# Designing a minibinder against a Streptomyces acyltransferase

The target was an acyltransferase from Streptomyces.

Target sequence: MPSTEAPLRLTVAALMHLTGERQADLAAGLGLNQTQISRKQAGTTAWSLSDVDRLSAHYGIPVGDLLVGVKGAPGVVSCCPRRRFFLERDHER

Starting minibinder: SLSRAERREELRREFRPEFREFLRFLLERLGPNRRRRERIERILNGGEMEEHMDRFVDLYMELQ

Here is the predicted structure of the unmutated complex.
């Protein structure tokens, strides 16, 4: 179970920005209300595993990509890339 | 130790080569929502790439 909540908040914020969605729009898409979205994005309430499933369905992005998409975020902490933002489609055959 | 402004600039340099690939990855994975796909394609092909990248860098710094 993913425990890194800050990376998910960043991913959701980026997706909302890129798709032109506001928190109310995301809430409607997830079957939640805007207050719930606001709390989750502020870090007051955690994104649950079921929320991640709803995000996956809403954006059409596999859960695995959502959870590890920002792990490879650019930064000084890693000179040995594990595949930048996403694992390099790390669907090993 | 790096100042906040120096960290931001360092992140921008690191993000720039990765950000375009990130958007292409999203485009491949997004479902059949035409409006979303067209928006991302405009970002990839338009002059707004730096603005969107800077927004993402700022969000990253806020969430650390």
């Amino acid at each position: 179970m993913p425990s890194t909540e800050a990376p998910l908040r960043l991913t959701v914020a980026a997706l909302m920005h890129l798709t032109g969605e506001r928190q109310a729009d995301l809430a409607a898409g997830l079957g939640l209300n805007q207050t719930q979205i606001s709390r989750k994005q502020a870090g007051t309430t955690a994104w649950s595993l079921s929320d991640v499933d709803r995000l996956s369905a809403h954006y059409g992005i596999p859960v695995g990509d959502l959870l590890v998409g920002v792990k490879g975020a650019p930064g000084v902490v890693s000179c040995c890339p594990r595949r930048r933002f996403f694992l390099e489609r790390d669907h090993e055959r | 130790s790096l100042s906040r402004a120096e960290r931001r600039e360092e992140l921008r340099r690191e993000f720039r080569p990765e950000f375009r690939e990130f958007l292409r990855f999203l485009l491949e994975r997004l479902g059949p929502n035409r409006r979303r796909r067209e928006r991302i394609e405009r970002i990839l092909n338009g002059g707004e790439m730096e603005e969107h990248m800077d927004r993402f860098v700022d969000l990253y710094m806020e969430l650390q």

Everything said here about binding, structures and outcomes alike, comes from computational prediction rather than measurement.

## Binder helices 3 and 1

The first variant, L63Y near the end of binder helix 3, outperformed the starting design in silico. The starting binder had no reliably modelled position on the target, so the leucine's contacts were unknown. The tyrosine lay against target R9, L10 and A13 and hydrogen-bonded to target Q41. Tyrosine plausibly suited this site because its ring can cover nonpolar surface while its hydroxyl reaches a polar neighbor. This variant became the working design.

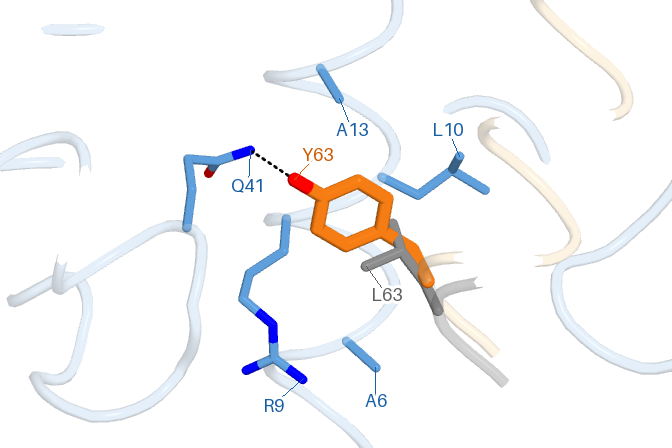
L63Y, with the old side chain in gray, the new one in orange, and target A6, R9, L10, A13 and Q41 in blue. These views use one predicted model apiece and draw its polar contacts as dashes; a bond that most other predictions lack is treated as absent in the text.

F15Y, in binder helix 1, was predicted to destabilize the complex and was dropped. The phenylalanine had no persistent target contact at this stage, whereas the tyrosine met target P74 and F85 as the binder shifted. These contacts alone did not explain the decline.

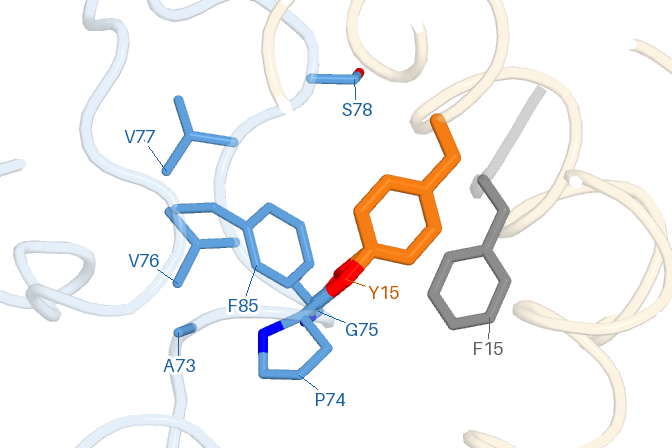
F15Y beside target residues A73 to S78 and F85.

Back in helix 3, Y63F underperformed the working design in silico. Phenylalanine still covered target R9, L10 and A13, but the hydrogen bond to target Q41 disappeared and the binder moved. Since the side chains differ only by a hydroxyl, that bond probably helped to position the helix. The binder kept Y63.

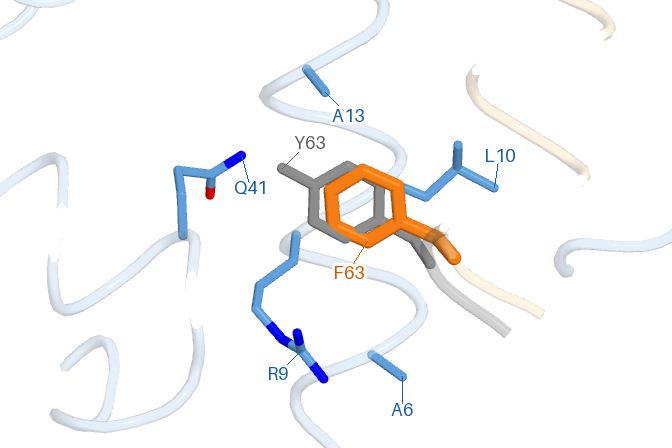
Y63F with target R9, L10, A13 and Q41.

H52S, earlier in helix 3, was predicted to stabilize the complex greatly. The histidine had hydrogen-bonded to target H17, and the serine engaged the same residue through both its side chain and its backbone. A smaller polar residue may have let the helix settle closer. Binder L59 also gained contact with target H17, and binder R36 with target E21, while binder R39 gave up its contact with target L18 and its hydrogen bonds to the backbone of target H17 and L18. The mutation was carried forward.

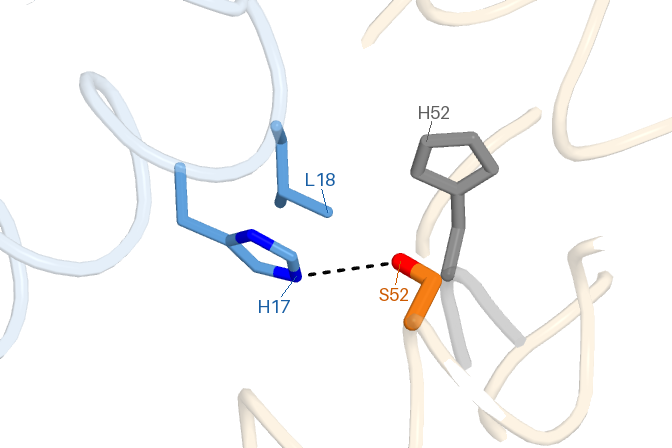
H52S next to target H17 and L18.

E21R/L59I, which changed helices 1 and 3 together, outperformed the working design in silico. Binder E21 had made no lasting contact, and the arginine only grazed target P74 and G75. Isoleucine touched target A13 and H17, as leucine had. New contacts joined binder E14 to target C79 and binder Y60 to target K71, and a hydrogen bond linked the backbones of binder G31 and target G60. Neither mutation was tried alone, so the credit could not be divided. Both joined L63Y and H52S in the working design.

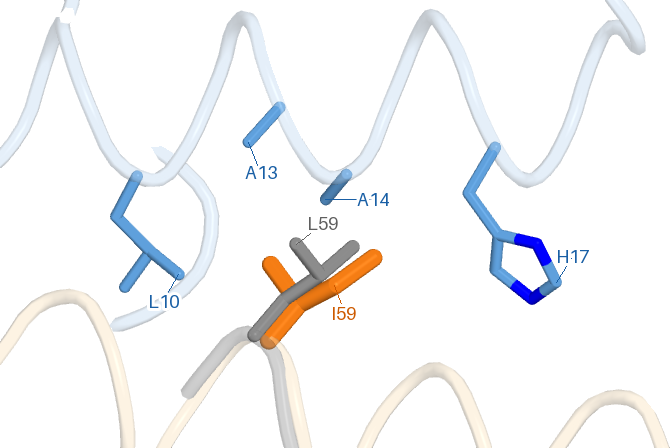
L59I among target L10, A13, A14 and H17.

## Along helix 1 and its neighbors

R29G, at the end of binder helix 1, was expected to hurt binding badly and was rejected. Arginine had formed a salt bridge with target D65, whereas glycine only skimmed target Y59 and G60. The binder shifted, and its F15, F22 and F25 lost contact with target C79, V70 and A73, respectively. Both the missing charge pair and glycine's tendency to loosen helices may have contributed.

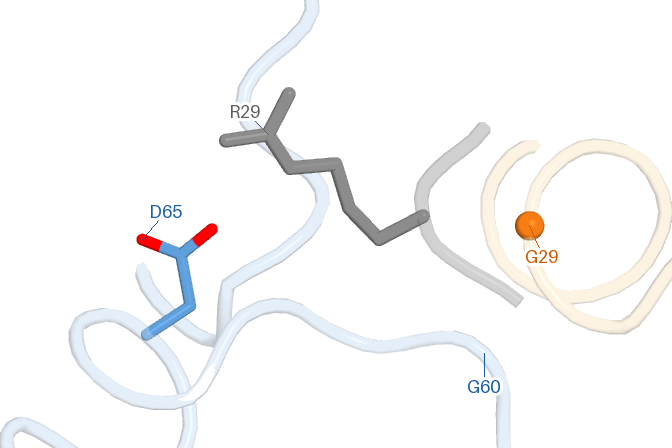
R29G near target G60 and D65.

The helix 1 mutation R24Y underperformed in silico and was set aside. Neither side chain touched the target consistently, so direct contacts offered no explanation. The binder nevertheless moved, separating its E14 and F15 from target C79 and its F22 from target A73. The effect therefore appeared to be indirect.

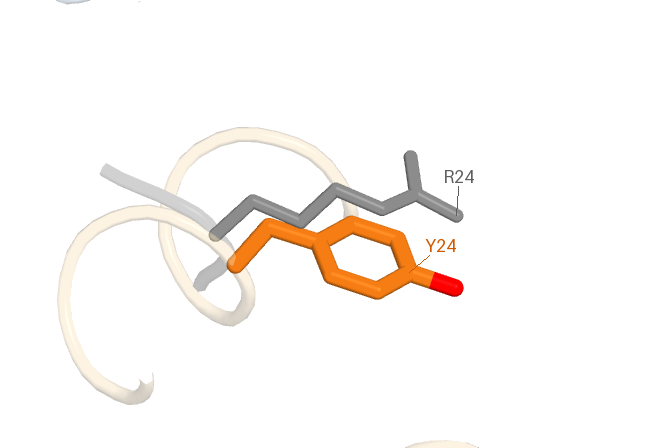
R24Y, with no target residue close enough to be drawn.

F22L/R24Y, both in helix 1, was predicted to destabilize the complex. The ring of binder F22 had spanned target L18, V70, A73 and V76, but leucine reached only V70. Binder Y24 again found no steady partner, while binder E14 and F15 lost their target contacts. Because R24Y was already unfavorable alone, this variant could not establish the effect of the leucine. Neither mutation was kept.

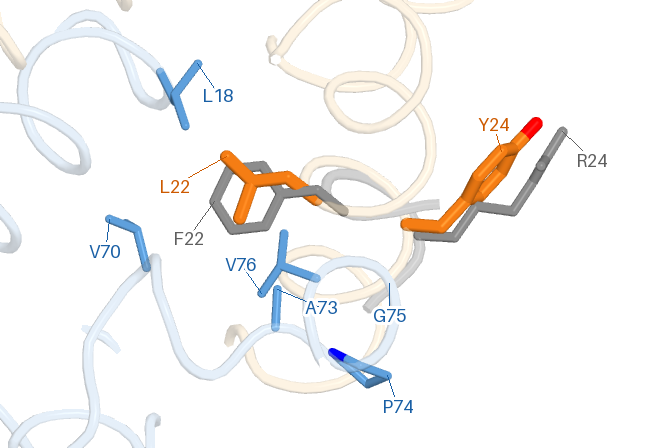
F22L/R24Y with target L18, V70 and A73 to V76.

L44A/Y60V, in helices 2 and 3, underperformed by a wide margin in silico and was discarded. Binder Y60 had rested against target L10 and K71, and valine retained only L10. Binder position 44 had no regular target contact before or after, although shortening it might have disturbed the binder's own fold. Farther away, binder E14, F15 and E18 lost contact with target C79, V76 and G75, respectively. This variant alone could not show which mutation was responsible.

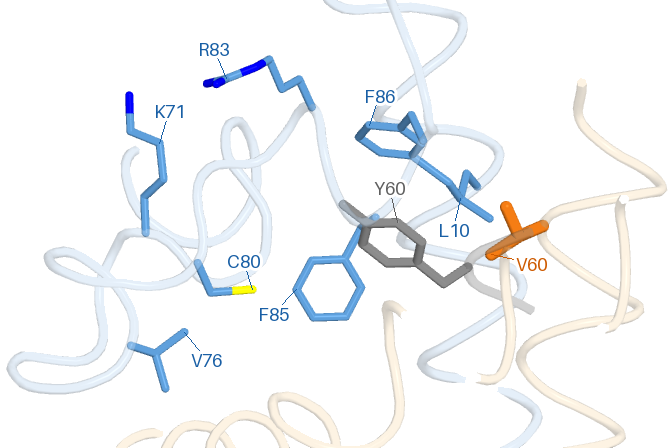
Y60V with nearby target residues, including L10, K71 and V76.

On its own, F22L was expected to hurt binding, and the phenylalanine stayed. Of the hydrophobic patch formed by target L18, V70, A73 and V76, leucine this time touched only V76. Binder G31 also lost its backbone bond to target G60, and binder R36 its packing against target E21. In both variants that contained it, leucine seemed too small to bridge a surface that the aromatic ring had covered.

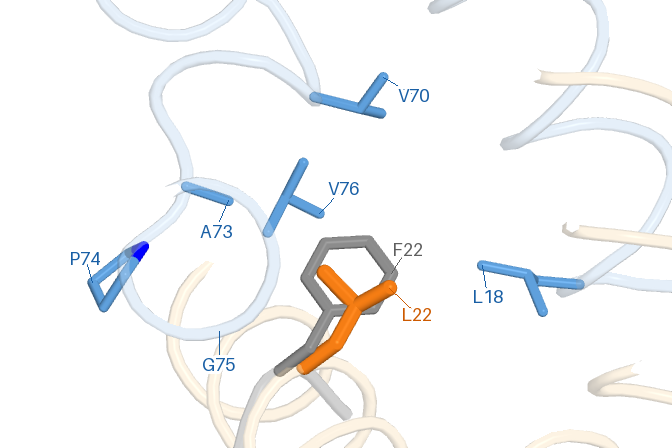
F22L facing target L18, V70, A73 and V76.

F15Y, tried again on the updated working design, was predicted to destabilize the complex severely. By now binder F15 lay against target V76 and C79. Tyrosine met target P74 instead, the binder shifted, and binder F22 parted from target V70 and V76. A hydroxyl is costly to bury without a partner, which may explain why phenylalanine was preferred here, although the earlier decline had occurred before F15 held these contacts. The mutation was again rejected.

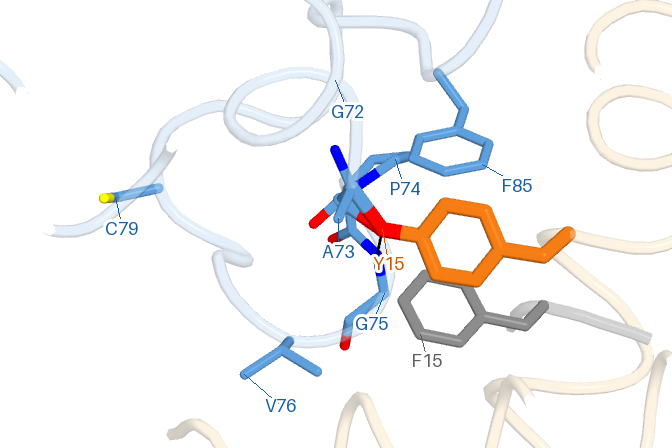
F15Y with target G72 to V76, C79 and F85.

L30F, in the loop after helix 1, fell far short of the working design in silico and was not kept. Leucine had nestled against target Y59 and I61, while phenylalanine touched target T19 and Y59. In the altered pose, binder F25 reached target I61 and D65, but binder E14 and F15 lost their partners. The bulkier ring probably did not fit the leucine's space and displaced the helix.

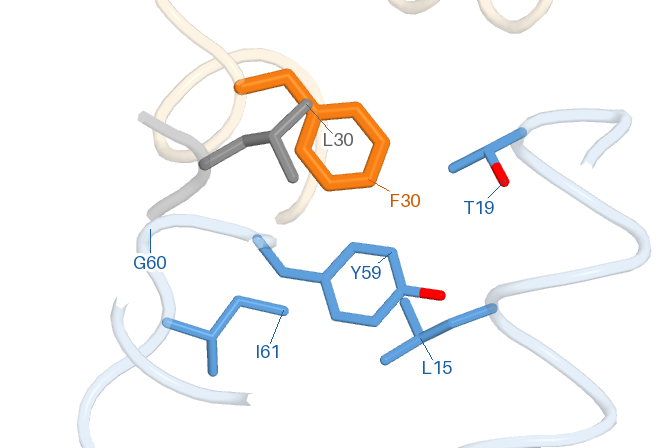
L30F among target L15, T19, Y59, G60 and I61.

E18Y, in helix 1, was expected to hurt binding. Glutamate had lain along target G75 and C79, whereas tyrosine made no sustained contact. Binder E14, F22 and F25 also lost touch with target C79, V70 and P74, respectively. A charged residue can contribute through packing, and the flexible glutamate may have followed this surface better than a rigid ring could. The binder retained E18.

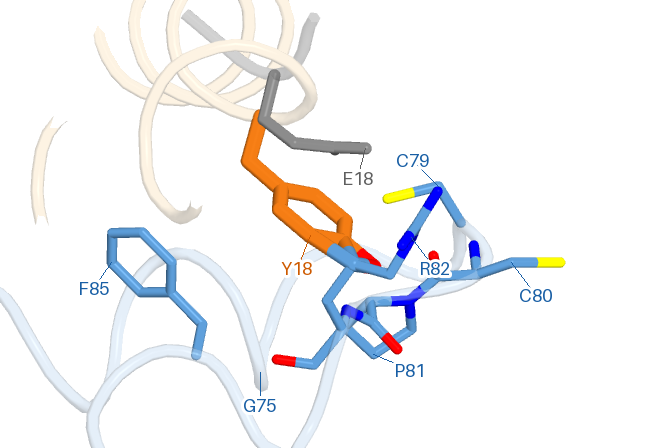
E18Y near target G75, C79 to R82 and F85.

## Helix 3 and the turn after helix 1

Taken alone, Y60V in helix 3 underperformed in silico and was dropped. Valine again kept target L10 but lost target K71, probably because it lacked the reach of tyrosine. Binder Q64 also lost its hydrogen bond to that lysine, and binder F56 its contact with target V76. The decline was smaller than with L44A/Y60V, suggesting that L44A had added to the cost in that pair.

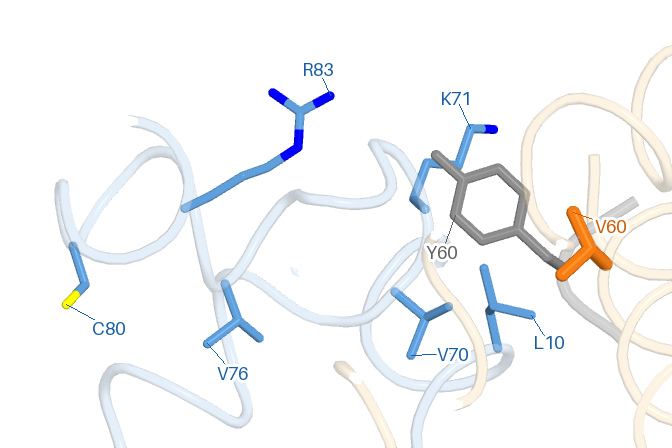
Y60V beside target L10, V70, K71 and V76.

R29S, at the end of helix 1, was predicted to destabilize the complex. Serine made only glancing contact with target G60, I61, P62 and D65, and could not replace the salt bridge. Both replacements at this position removed the charge pair and both fared worse, which supported a role for it. Serine's milder penalty might reflect a backbone less flexible than glycine's. Arginine remained in the working design.

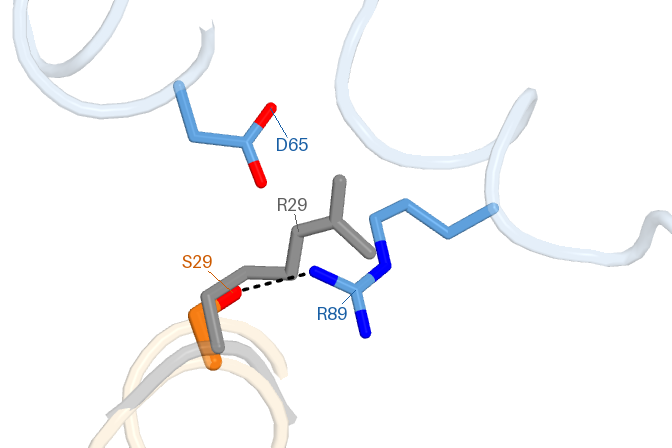
R29S with target D65 and R89.

In helix 3, F56L was expected to hurt binding and was not adopted. Phenylalanine had connected target A14 with target V70 and V76, but leucine held only A14. The binder changed position, and its E14 and F15 came away from the target. As at binder position 22, an aromatic ring apparently supplied a reach that a smaller hydrophobic side chain lacked.

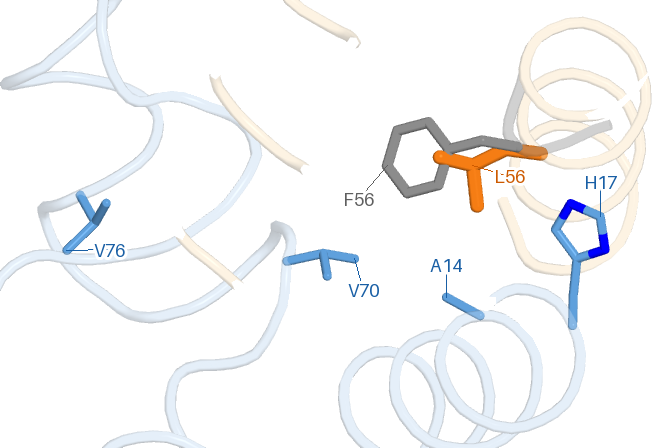
F56L facing target A14, H17, V70 and V76.

G31P, in the loop after helix 1, underperformed heavily in silico. The glycine backbone had hydrogen-bonded to the backbone of target Y59 and G60. Proline merely leaned against target Y59, and the binder shifted, losing the contacts of its E14 and F15. Proline has no amide hydrogen to donate and restricts backbone shape, either of which could have broken the pairing. Glycine was retained.

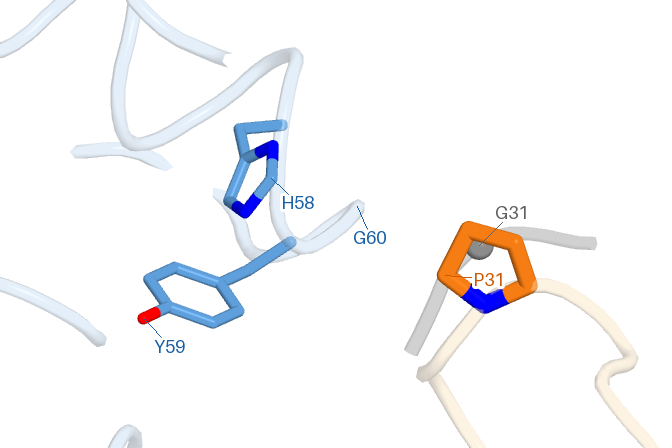
G31P alongside target H58, Y59 and G60.

R55T, in helix 3, left the predicted stability of the complex essentially unchanged. Both arginine and threonine rested against target H17, so neither length nor positive charge seemed essential there. With no gain from the mutation, the working design kept R55.

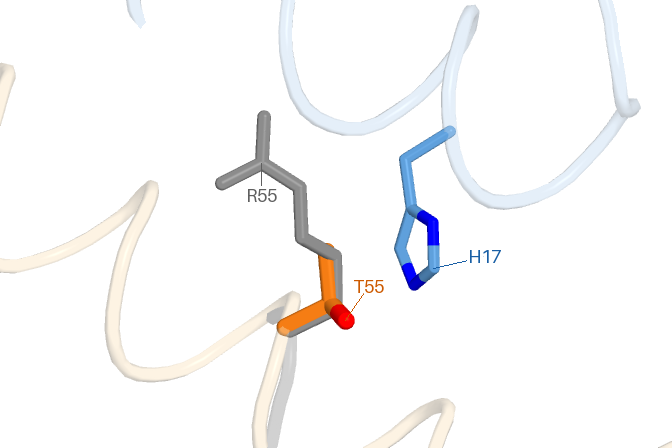
R55T next to target H17.

Q64W, at the binder's C terminus, was predicted to destabilize the complex strongly and was rejected. Glutamine had hydrogen-bonded to target K71, while tryptophan spread across target A6, P7, L10 and K71 without that bond. Binder Y60 lost contact with target K71, and binder F15 and F56 with target V76. The large ring may have gained its local surface by disrupting a better arrangement of its neighbors.

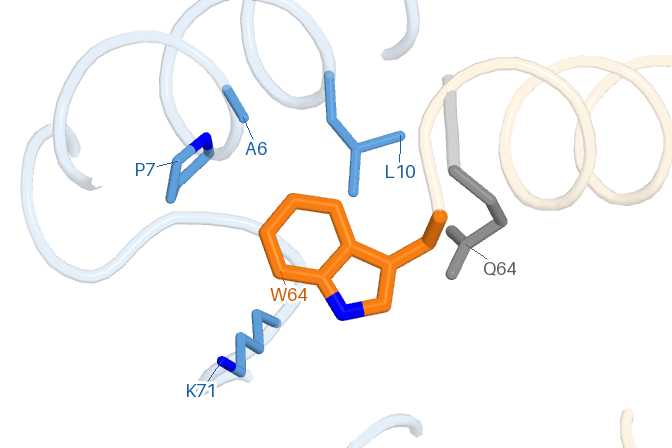
Q64W with target A6, P7, L10 and K71.

## The interface as a whole

The best design carried E21R/H52S/L59I/L63Y. It far outperformed the starting design in silico, and its interface was predicted with confidence.

Final sequence: SLSRAERREELRREFRPEFRRFLRFLLERLGPNRRRRERIERILNGGEMEESMDRFVDIYMEYQ

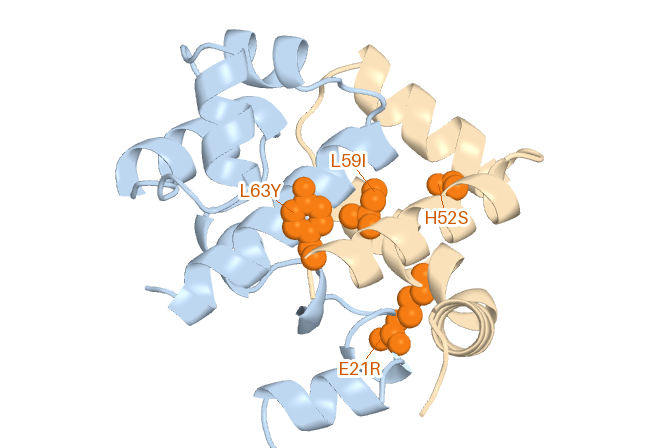
The final complex, with the target in pale blue, the binder in pale orange and the side chains that differ from the start as orange spheres.

The predictions favored a binder that covers the target's hydrophobic surface with aromatic rings. Phenylalanine was preferred at binder positions 15, 22 and 56, all converging on target V76. Tyrosine was preferred at binder position 60, where it spanned target L10 and K71, and at 63, where its hydroxyl found target Q41. At binder position 30, leucine suited target Y59 and I61 better than a ring did.

Around this core, the predictions favored specific polar pairings: a small serine at binder position 52 for target H17, arginine at 29 for target D65, glycine at 31 for the backbone of target Y59 and G60, and glutamine at 64 for target K71. Binder R36 also formed a salt bridge with target E21, although it was never mutated. Binder R21 and I59 were supported only as a pair, and position 55 tolerated threonine.

The predictions argued against shrinking the binder's rings at 22, 56 and 60, removing the charge at 29, adding a hydroxyl at 15, placing proline at 31, or introducing bulky aromatics at 18, 24, 30 and 64. New contacts were no guarantee of improvement, since binder F19 met target L18 in many variants that underperformed. The favored arrangement kept helix 1 seated along its length, from target V76 and C79 at one end to target D65 at the other, with helix 3 held against target L10, A13 and H17.